User: The target is Bacteriocin-protection protein, with this sequence: MTPGADRPILRLADADAWRSWLEENSASNSGVQLALAKGSAKGIRYAEALDEALCFGWIDGRKQSLSETEWLQTFTPRRAKSIWSKRNREHVERLEREGRMTDAGRGEVARAKADGRWDAAYAGSSTIEVPDDLAAALAASPEATAMFGTLTSQNRFAILFRIGNVKRAETRARKIAEYVAMLERGDTIYPQLRRE

The starting design is a 91-residue minibinder: MESKLKIAPGNKIVIEFKREDDIFEVILDEEQLKSNGKKYLLSKLKKLVKENEFSSDEIDFIVESAKEFGEYLGIEVDPEKLKEILKKERQ

Predicted complex (target, then binder):
Amino acid sequence: MTPGADRPILRLADADAWRSWLEENSASNSGVQLALAKGSAKGIRYAEALDEALCFGWIDGRKQSLSETEWLQTFTPRRAKSIWSKRNREHVERLEREGRMTDAGRGEVARAKADGRWDAAYAGSSTIEVPDDLAAALAASPEATAMFGTLTSQNRFAILFRIGNVKRAETRARKIAEYVAMLERGDTIYPQLRRE
Amino acid sequence: MESKLKIAPGNKIVIEFKREDDIFEVILDEEQLKSNGKKYLLSKLKKLVKENEFSSDEIDFIVESAKEFGEYLGIEVDPEKLKEILKKERQ
């Protein structure tokens, strides 16, 4: 897909016009560049444009300056697997309380809830890659595996970085064995509190 | 969207973002991270966002990932300030 392909430019007087356009077009249209007002110029502001887009299951994207008085803000339908930020979940909850959400917007929320995207946005979102040789050595030791699972972020990264810094294969293998043994003893590189 | 923090050959630290079939990598030189930490990470994230199309949802995800990975890297990230910076950089 070519980013920034010429999506139609849409100039509208106000947020009510944007909402009306979304009502008529959001189910069939694949995206627009909405003209937004800069500074003291009259026109639609980003926050109100995003609110209306969210009501219809649409989302923002790239923006660009058009002139001294206008920005162009891309808005598109949400993709089937698009993620939901906390901020946009909060916006949608507010919009629902205000009676502004539509069935289209609710449909996107329901899909995100049904496949776990609504609640999983921050849980497990960041993982540290464990290299295959360390993973294999841990897997061979249930006690080390259990201890590795209890490590703080600092202690986990300390092991990974010290192994990753080693150039020589013999030294790397020896350090992996040393850290596995350390974990089997319940020891850590930096102090950490143990959970009972 | 998913993210991973990896250590790659040559003592590179890699933040990988995966969006369906798209993979985005931020490759961090360990020495630059030590000497310029927060500023270096910010410059790499700005480049990522400038060169690609991300929604406000995806920018927030990138920032929260950077905050979590920053804890491992000893870099403190103010997520609300970084979200504002990167949303402006989307041009």

Expert: Every structure and binding outcome discussed here is a computational prediction, not a measurement.

User: Would S3T+S55R in the binder disrupt binding to the target?

Expert: Yes, binding is predicted to be severely disrupted, so the starting design stays. The binder's S3, in the first strand, pairs its backbone with target S125 and T127 and hydrogen bonds to S126, while its loop residue S55 only grazes target I59, D60 and G61. The variant cannot be placed reliably on the target, so there are no new contacts to compare, and neither replacement can be blamed alone.

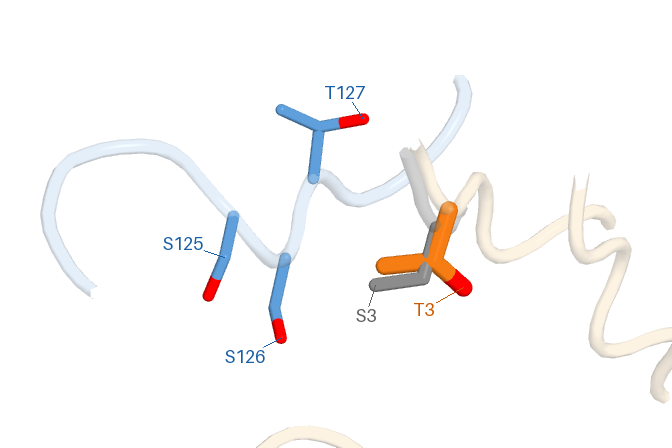
S3T, with the variant laid onto the earlier design's pose, showing the old side chain in gray, the new one in orange and target S125, S126 and T127 in blue. The close-ups each come from a single predicted structure, whose polar contacts are dashed; the text follows the consensus of the predictions, so the two can differ.

User: Up, down, or flat: binding after E53D?

Expert: Up, in the prediction, and E53D is carried forward in the best design so far. The binder's loop residue E53 rests against target P3 and R62. Aspartate gives up P3 but stays against R62 and hydrogen bonds to its backbone, and binder S65 gains a hydrogen bond to target S126. The charge is unchanged, so the shorter side chain probably just fits this spot better.

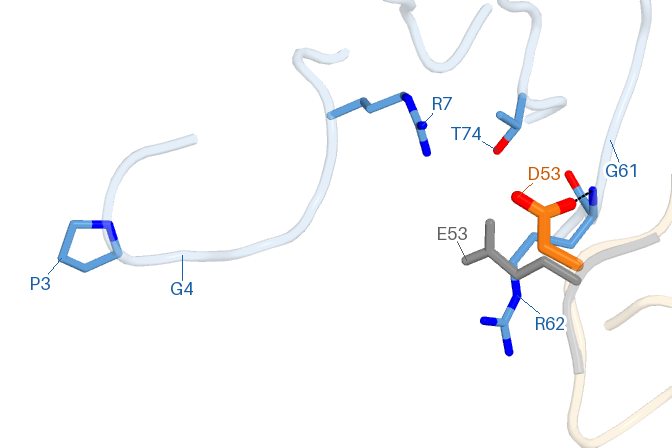
E53D, with target residues including P3, G61 and R62.

User: Should E51N go into the affinity-maturation round?

Expert: It is optional: predicted binding seems unaffected, and the replacement is left out. The binder's E51, in the second helix, has no lasting contact with the target, and asparagine only brushes target R62, so there is apparently little to gain or lose.

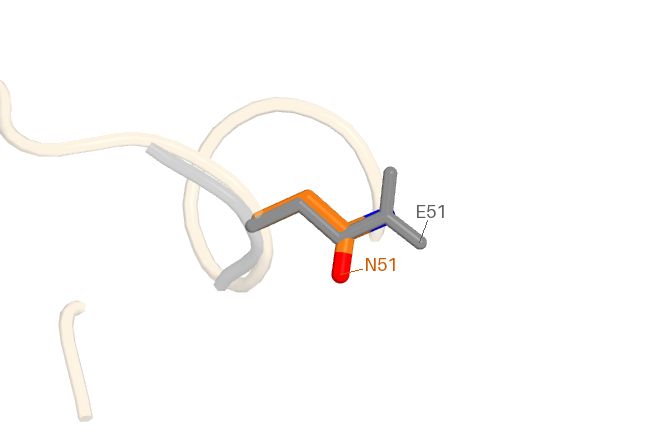
E51N, with no target residue near enough to be drawn.

User: After D60K, does binding to the target go down?

Expert: Yes, predicted binding goes down sharply, and aspartate stays. The binder's D60, in the third helix, lies against target S85 and forms a salt bridge with target R87. Lysine keeps the S85 contact but loses the bridge, and binder L5 loses a backbone hydrogen bond to target E129. A few contacts appear elsewhere, but placing a positive charge beside an arginine probably outweighs them.

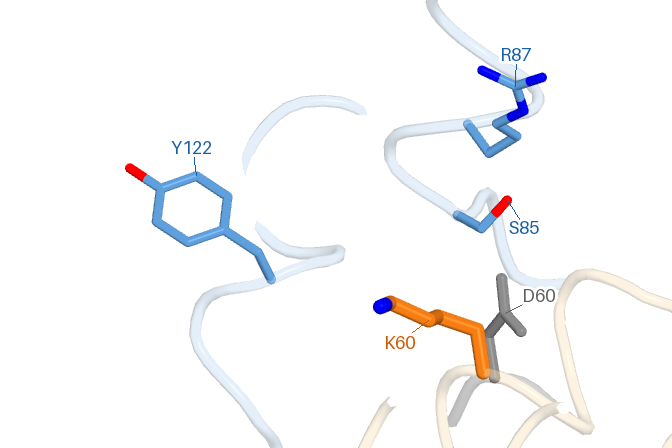
D60K, with target S85, R87 and Y122.

User: How would you characterise the impact of L5I on the bound state?

Expert: The modelled bound state is about as stable as before, and leucine stays. The binder's L5 pairs its backbone with target T127 and E129 and nestles against I128 and F157. Isoleucine keeps both hydrophobic contacts but loses the pairing. New contacts, from binder F61 to target Y122 and from binder E68 to target S125, may compensate.

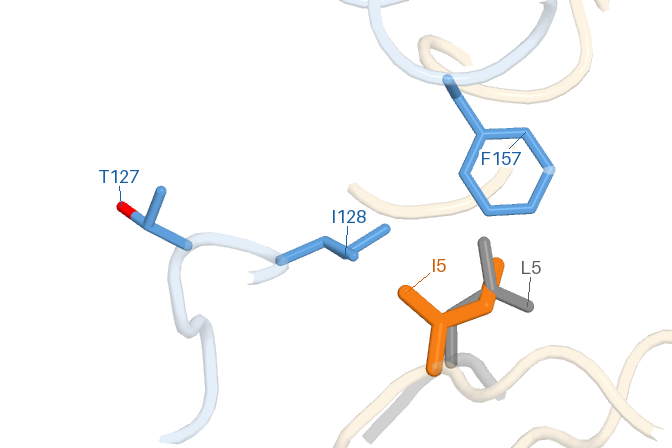
L5I, with target T127, I128 and F157.

User: What is your best estimate: does I13M strengthen, weaken or preserve binding?

Expert: It preserves it, by this computed estimate, and is not adopted. In the binder's second strand, isoleucine and methionine both sit against target F157 and F161, suggesting that either hydrophobic side chain can cover these rings. The first strand loses some hydrogen bonds, while binder E84 gains a salt bridge with target R87.

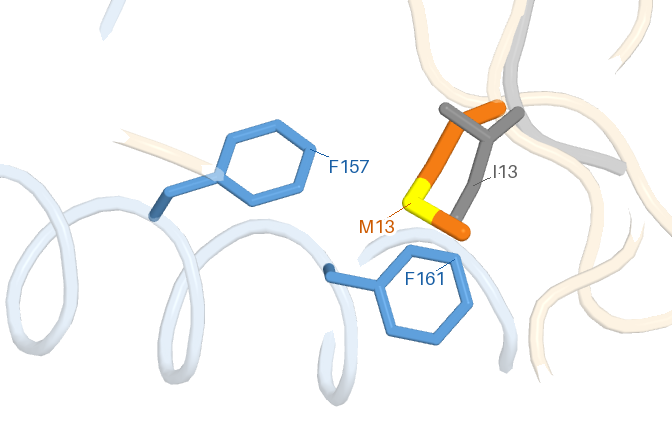
I13M, with target F157 and F161.

User: Would M1I+F54N disrupt binding to the target?

Expert: Yes, the predicted disruption is large, and neither replacement is kept. Both lie in binder loops. Position 1 touches target I83 before and after, and position 54 only skims target G61 and R62 either way. Binder E20 loses its salt bridge with target R79, but the contacts at the replaced positions do not explain the drop or show which replacement causes it.

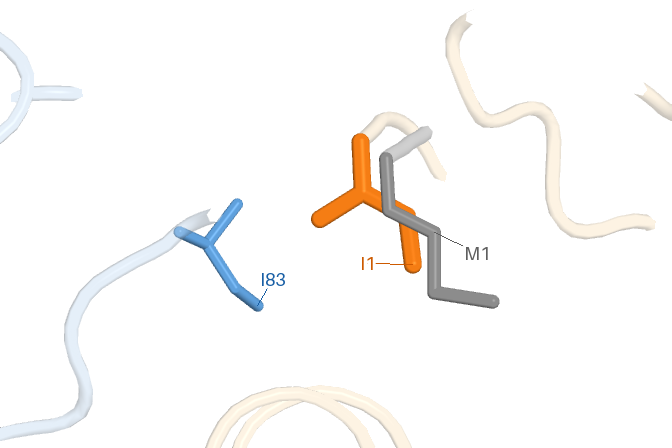
M1I, with target I83.

User: Is binding up, down, or flat after E20Y+K87Y?

Expert: Flat, as modelled, so the best design so far still carries only E53D. At binder loop position 20, tyrosine gives up the salt bridge with target R79, lies against R79 and K81, and hydrogen bonds to the backbone of target S82. In the binder's fourth helix, K87 sits near the similarly charged target R87, whereas Y87 hydrogen bonds to it. Losing an attraction and relieving a repulsion may roughly cancel.

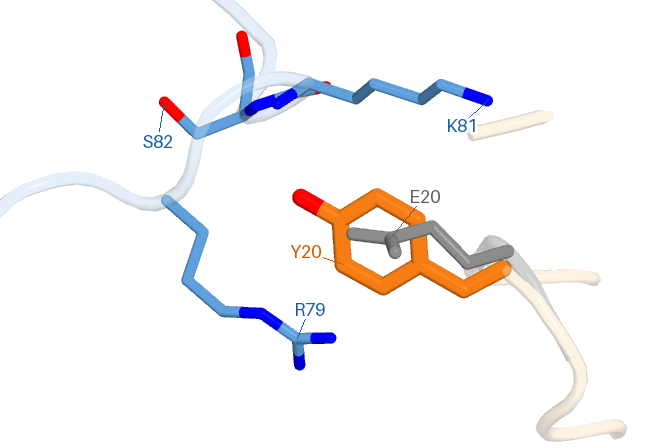
E20Y, with target R79, K81 and S82.

User: Does F54R belong in the affinity-maturation round?

Expert: No, it is predicted to undermine binding badly. Both side chains make only glancing contact with target G61 and R62, which does not explain the result. Elsewhere, binder I7 loses contact with target L160 and binder P9 reaches target K167. Both designs that make position 54 polar fare much worse, so the phenylalanine may support the binder's own structure around this loop.

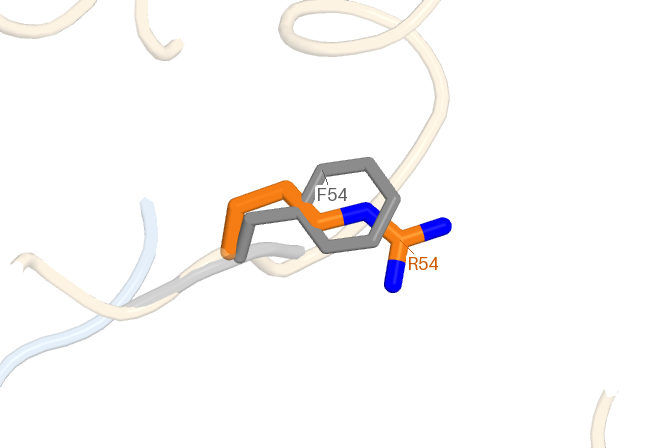
F54R, with no target residue near enough to be drawn.

User: Does binding go down after F61W+K87N?

Expert: Yes, it goes down in the prediction, and the pair is dropped. The binder's F61, in the third helix, leans on target I83, and the larger tryptophan also reaches target Y122. Asparagine at binder position 87 removes the positive charge near target R87 but hardly touches that residue or K63. Binder R90 loses its packing against target G61. These contacts give no clear cause, and the two effects cannot be separated.

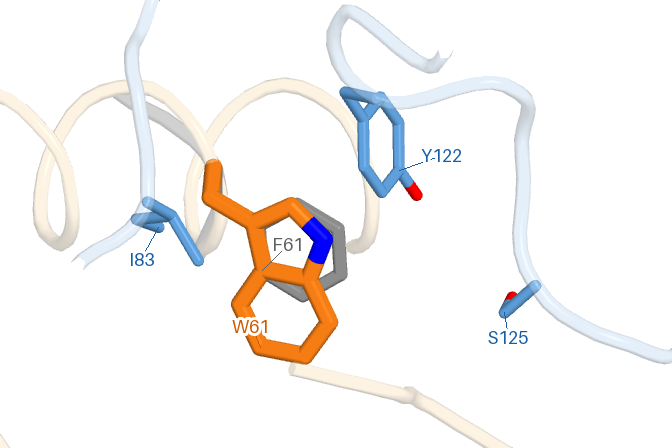
F61W, with target I83, Y122 and S125.

User: What impact does K83R+K87M have on the bound state?

Expert: The bound state is predicted to be stabilised, and both replacements join E53D in the best design so far. The two lysines of the binder's fourth helix sit near the positive target R87. Arginine at 83 keeps that like charge but now presses against R87, while methionine at 87 removes a charge and meets target Y46. Binder K4 also gains contact with target E129. Less repulsion and more packing is a plausible explanation, though the credit belongs to the pair.

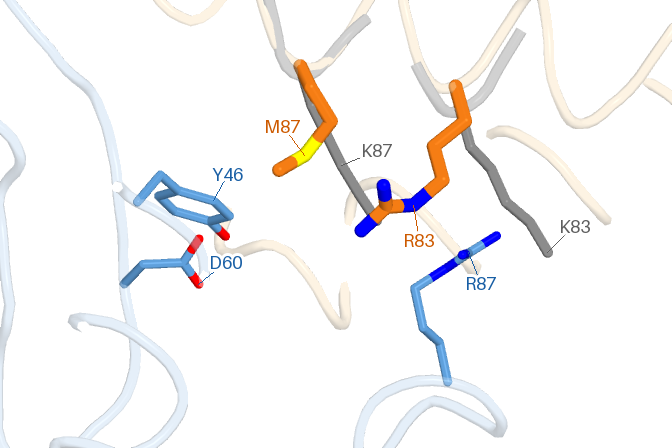
K83R+K87M, with target Y46, D60 and R87.

User: By your best estimate, does R90K strengthen, weaken or preserve binding?

Expert: It is expected to preserve it, and arginine stays. The binder's R90, in the terminal loop, forms a salt bridge with target D60 and hydrogen bonds to the backbones of target G61 and K63. Lysine keeps the D60 and G61 interactions and trades the K63 bond for contact with R62. Either positive side chain seems to serve.

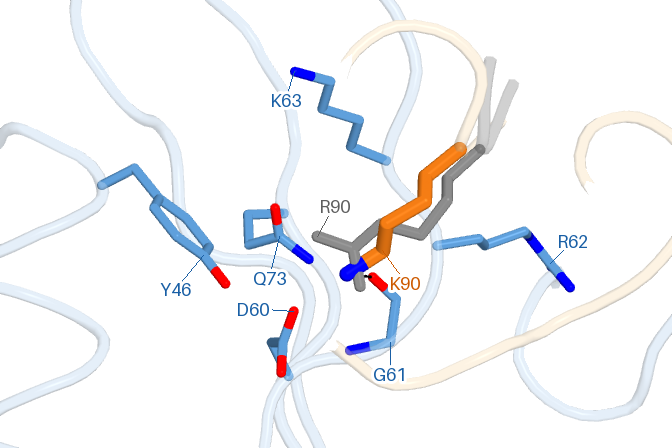
R90K, with target residues including D60, G61, R62 and K63.

User: Would I27V disrupt binding to the target?

Expert: No, modelled binding looks undisturbed, and the best design so far is unchanged. This position in the binder's third strand makes no consistent target contact with either residue, so trimming a methyl group probably matters little to the interface.

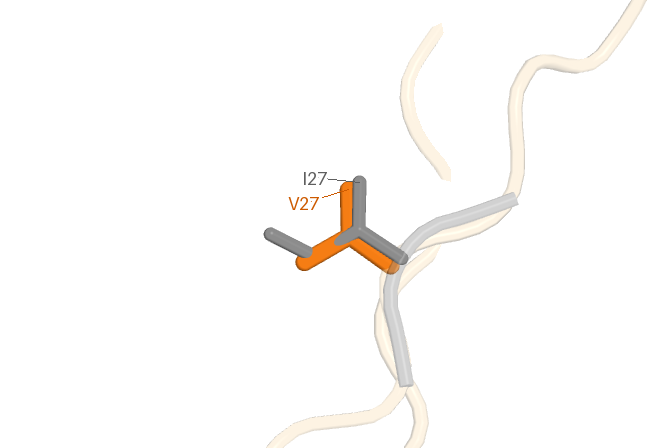
I27V, with no target residue near enough to be drawn.

User: Up, down, or flat: binding after R19E?

Expert: Flat, by prediction, and it is not carried forward. The binder's R19, in the second strand, lies near target R79, and glutamate turns that pairing of like charges into a salt bridge. The third helix also gains contacts with target Y122. However, binder L5 loses its backbone pairing with target T127 and E129, which may offset the gains.

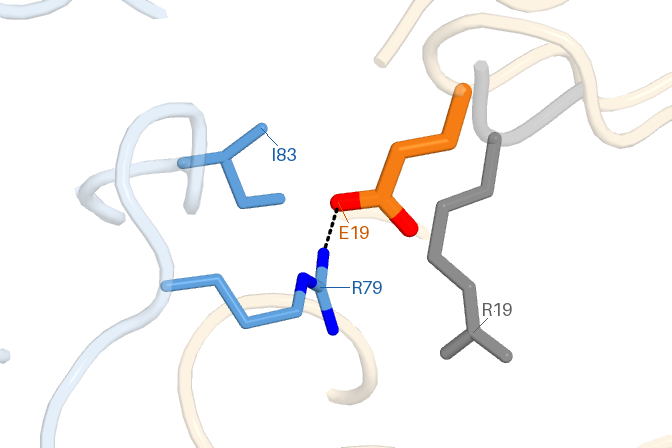
R19E, with target R79 and I83.

User: Should S3L go into the affinity-maturation round?

Expert: It is optional: computed binding seems unaffected, and serine stays. Leucine loses the hydrogen bonds that binder S3 makes with target S125, S126 and T127, and rests on target G124 instead. Binder L5 also loses its backbone pairing, while binder E64 and S65 gain contacts with target Y122. The helix may be making up for the looser strand.

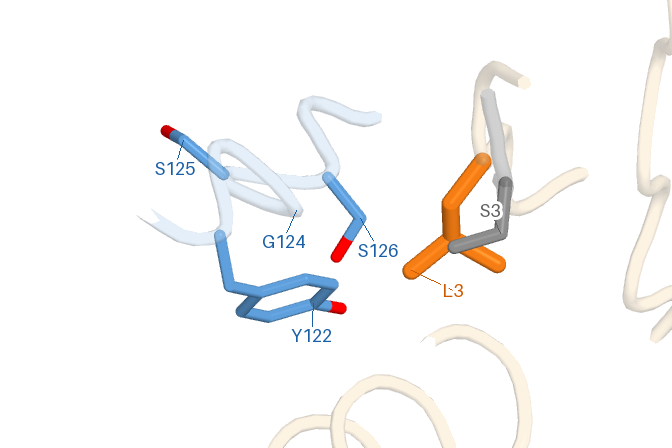
S3L, with target Y122, G124, S125 and S126.

User: After F61L, does binding go down?

Expert: No, it is predicted to stay level, and phenylalanine is retained. In the best design so far, binder F61 touches target I83 and S125. Leucine keeps only I83, which suggests that a hydrophobic contact there is enough and an aromatic ring is not required.

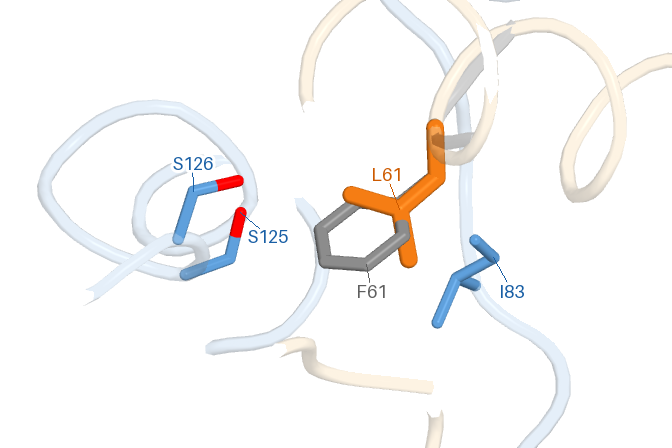
F61L, with target I83, S125 and S126.

User: How would you characterise the effect of E68Y on the bound state?

Expert: The modelled bound state is stabilised, and E68Y enters the best design so far. The binder's E68, in the third helix, scarcely reaches target S126. Tyrosine lies against both S126 and I128, and the neighbouring binder F69 also gains contact with I128. The ring probably extends the hydrophobic interface over a surface that a charged glutamate covers poorly.

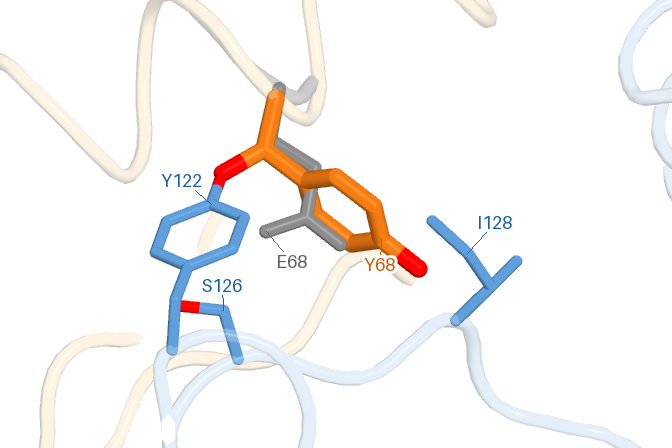
E68Y, with target Y122, S126 and I128.

User: Could you estimate whether S3N+I7Q strengthens, weakens or preserves binding?

Expert: It weakens it, by this computed estimate, and neither replacement is kept. Asparagine at binder position 3 hydrogen bonds with target S125 but loses serine's bonds to S126 and T127. Further along the first strand, I7 covers target F157, F161 and G164. Glutamine loses F157, although it adds hydrogen bonds to target N165 and the F161 backbone. Binder L5 also loses its hold on target T127 and I128. A polar side chain may suit this aromatic patch poorly, but either replacement could contribute.

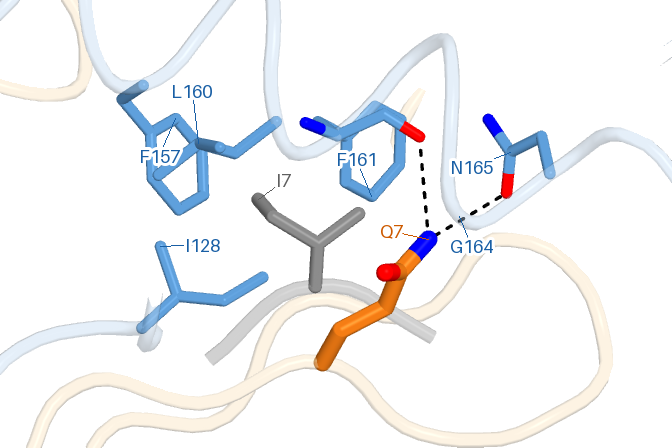
I7Q, with target residues including F157, F161, G164 and N165.

User: Which design is the best overall?

Expert: The one carrying E53D+E68Y+K83R+K87M. It is predicted to bind far better than the starting design, and its interface is modelled with confidence.

Its sequence is: MESKLKIAPGNKIVIEFKREDDIFEVILDEEQLKSNGKKYLLSKLKKLVKENDFSSDEIDFIVESAKYFGEYLGIEVDPEKLREILMKERQ

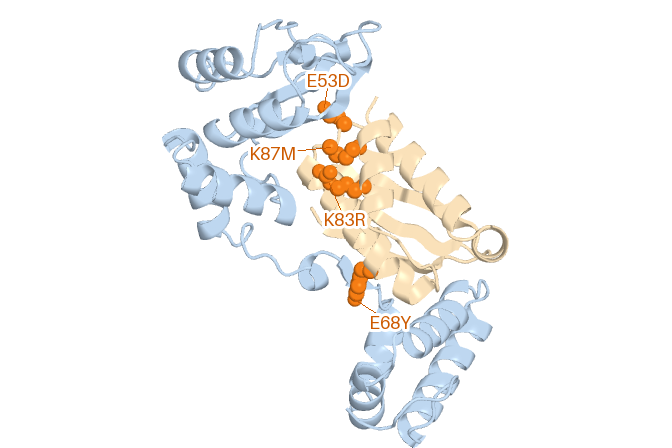
The whole final complex, with the target in pale blue, the binder in pale orange and the side chains that differ from the start as orange spheres.

User: What does this target want from a binder?

Expert: The predictions favour hydrophobic cover for target I128, F157 and F161, supplied by binder L5, I7 and I13 on the strands and Y68, F69, Y72 and L73 on the third helix. Similar hydrophobic residues are tolerated at binder positions 5 and 13, and at 61, which covers target I83. The first strand also pairs with the backbone of target S125, T127 and E129, though some designs loosen that pairing at no predicted cost.

Around the target's polar residues, the predictions favour aspartate at binder position 53 for the backbone of target R62, and at 60 near target S85 and R87. Binder S56 and D57, neither of them varied, hydrogen bonds to target N88, and D57 also bridges to target R78. Either arginine or lysine at binder position 90 suits target D60. Binder R83 and M87 are favoured as a pair, against target R87 and Y46.

The predictions argue against lysine at binder position 60 and against a charged or probably any polar residue at 54, however little that position touches the target. Arginine at 55 and glutamine at 7 also call for caution, although each appears only alongside another replacement.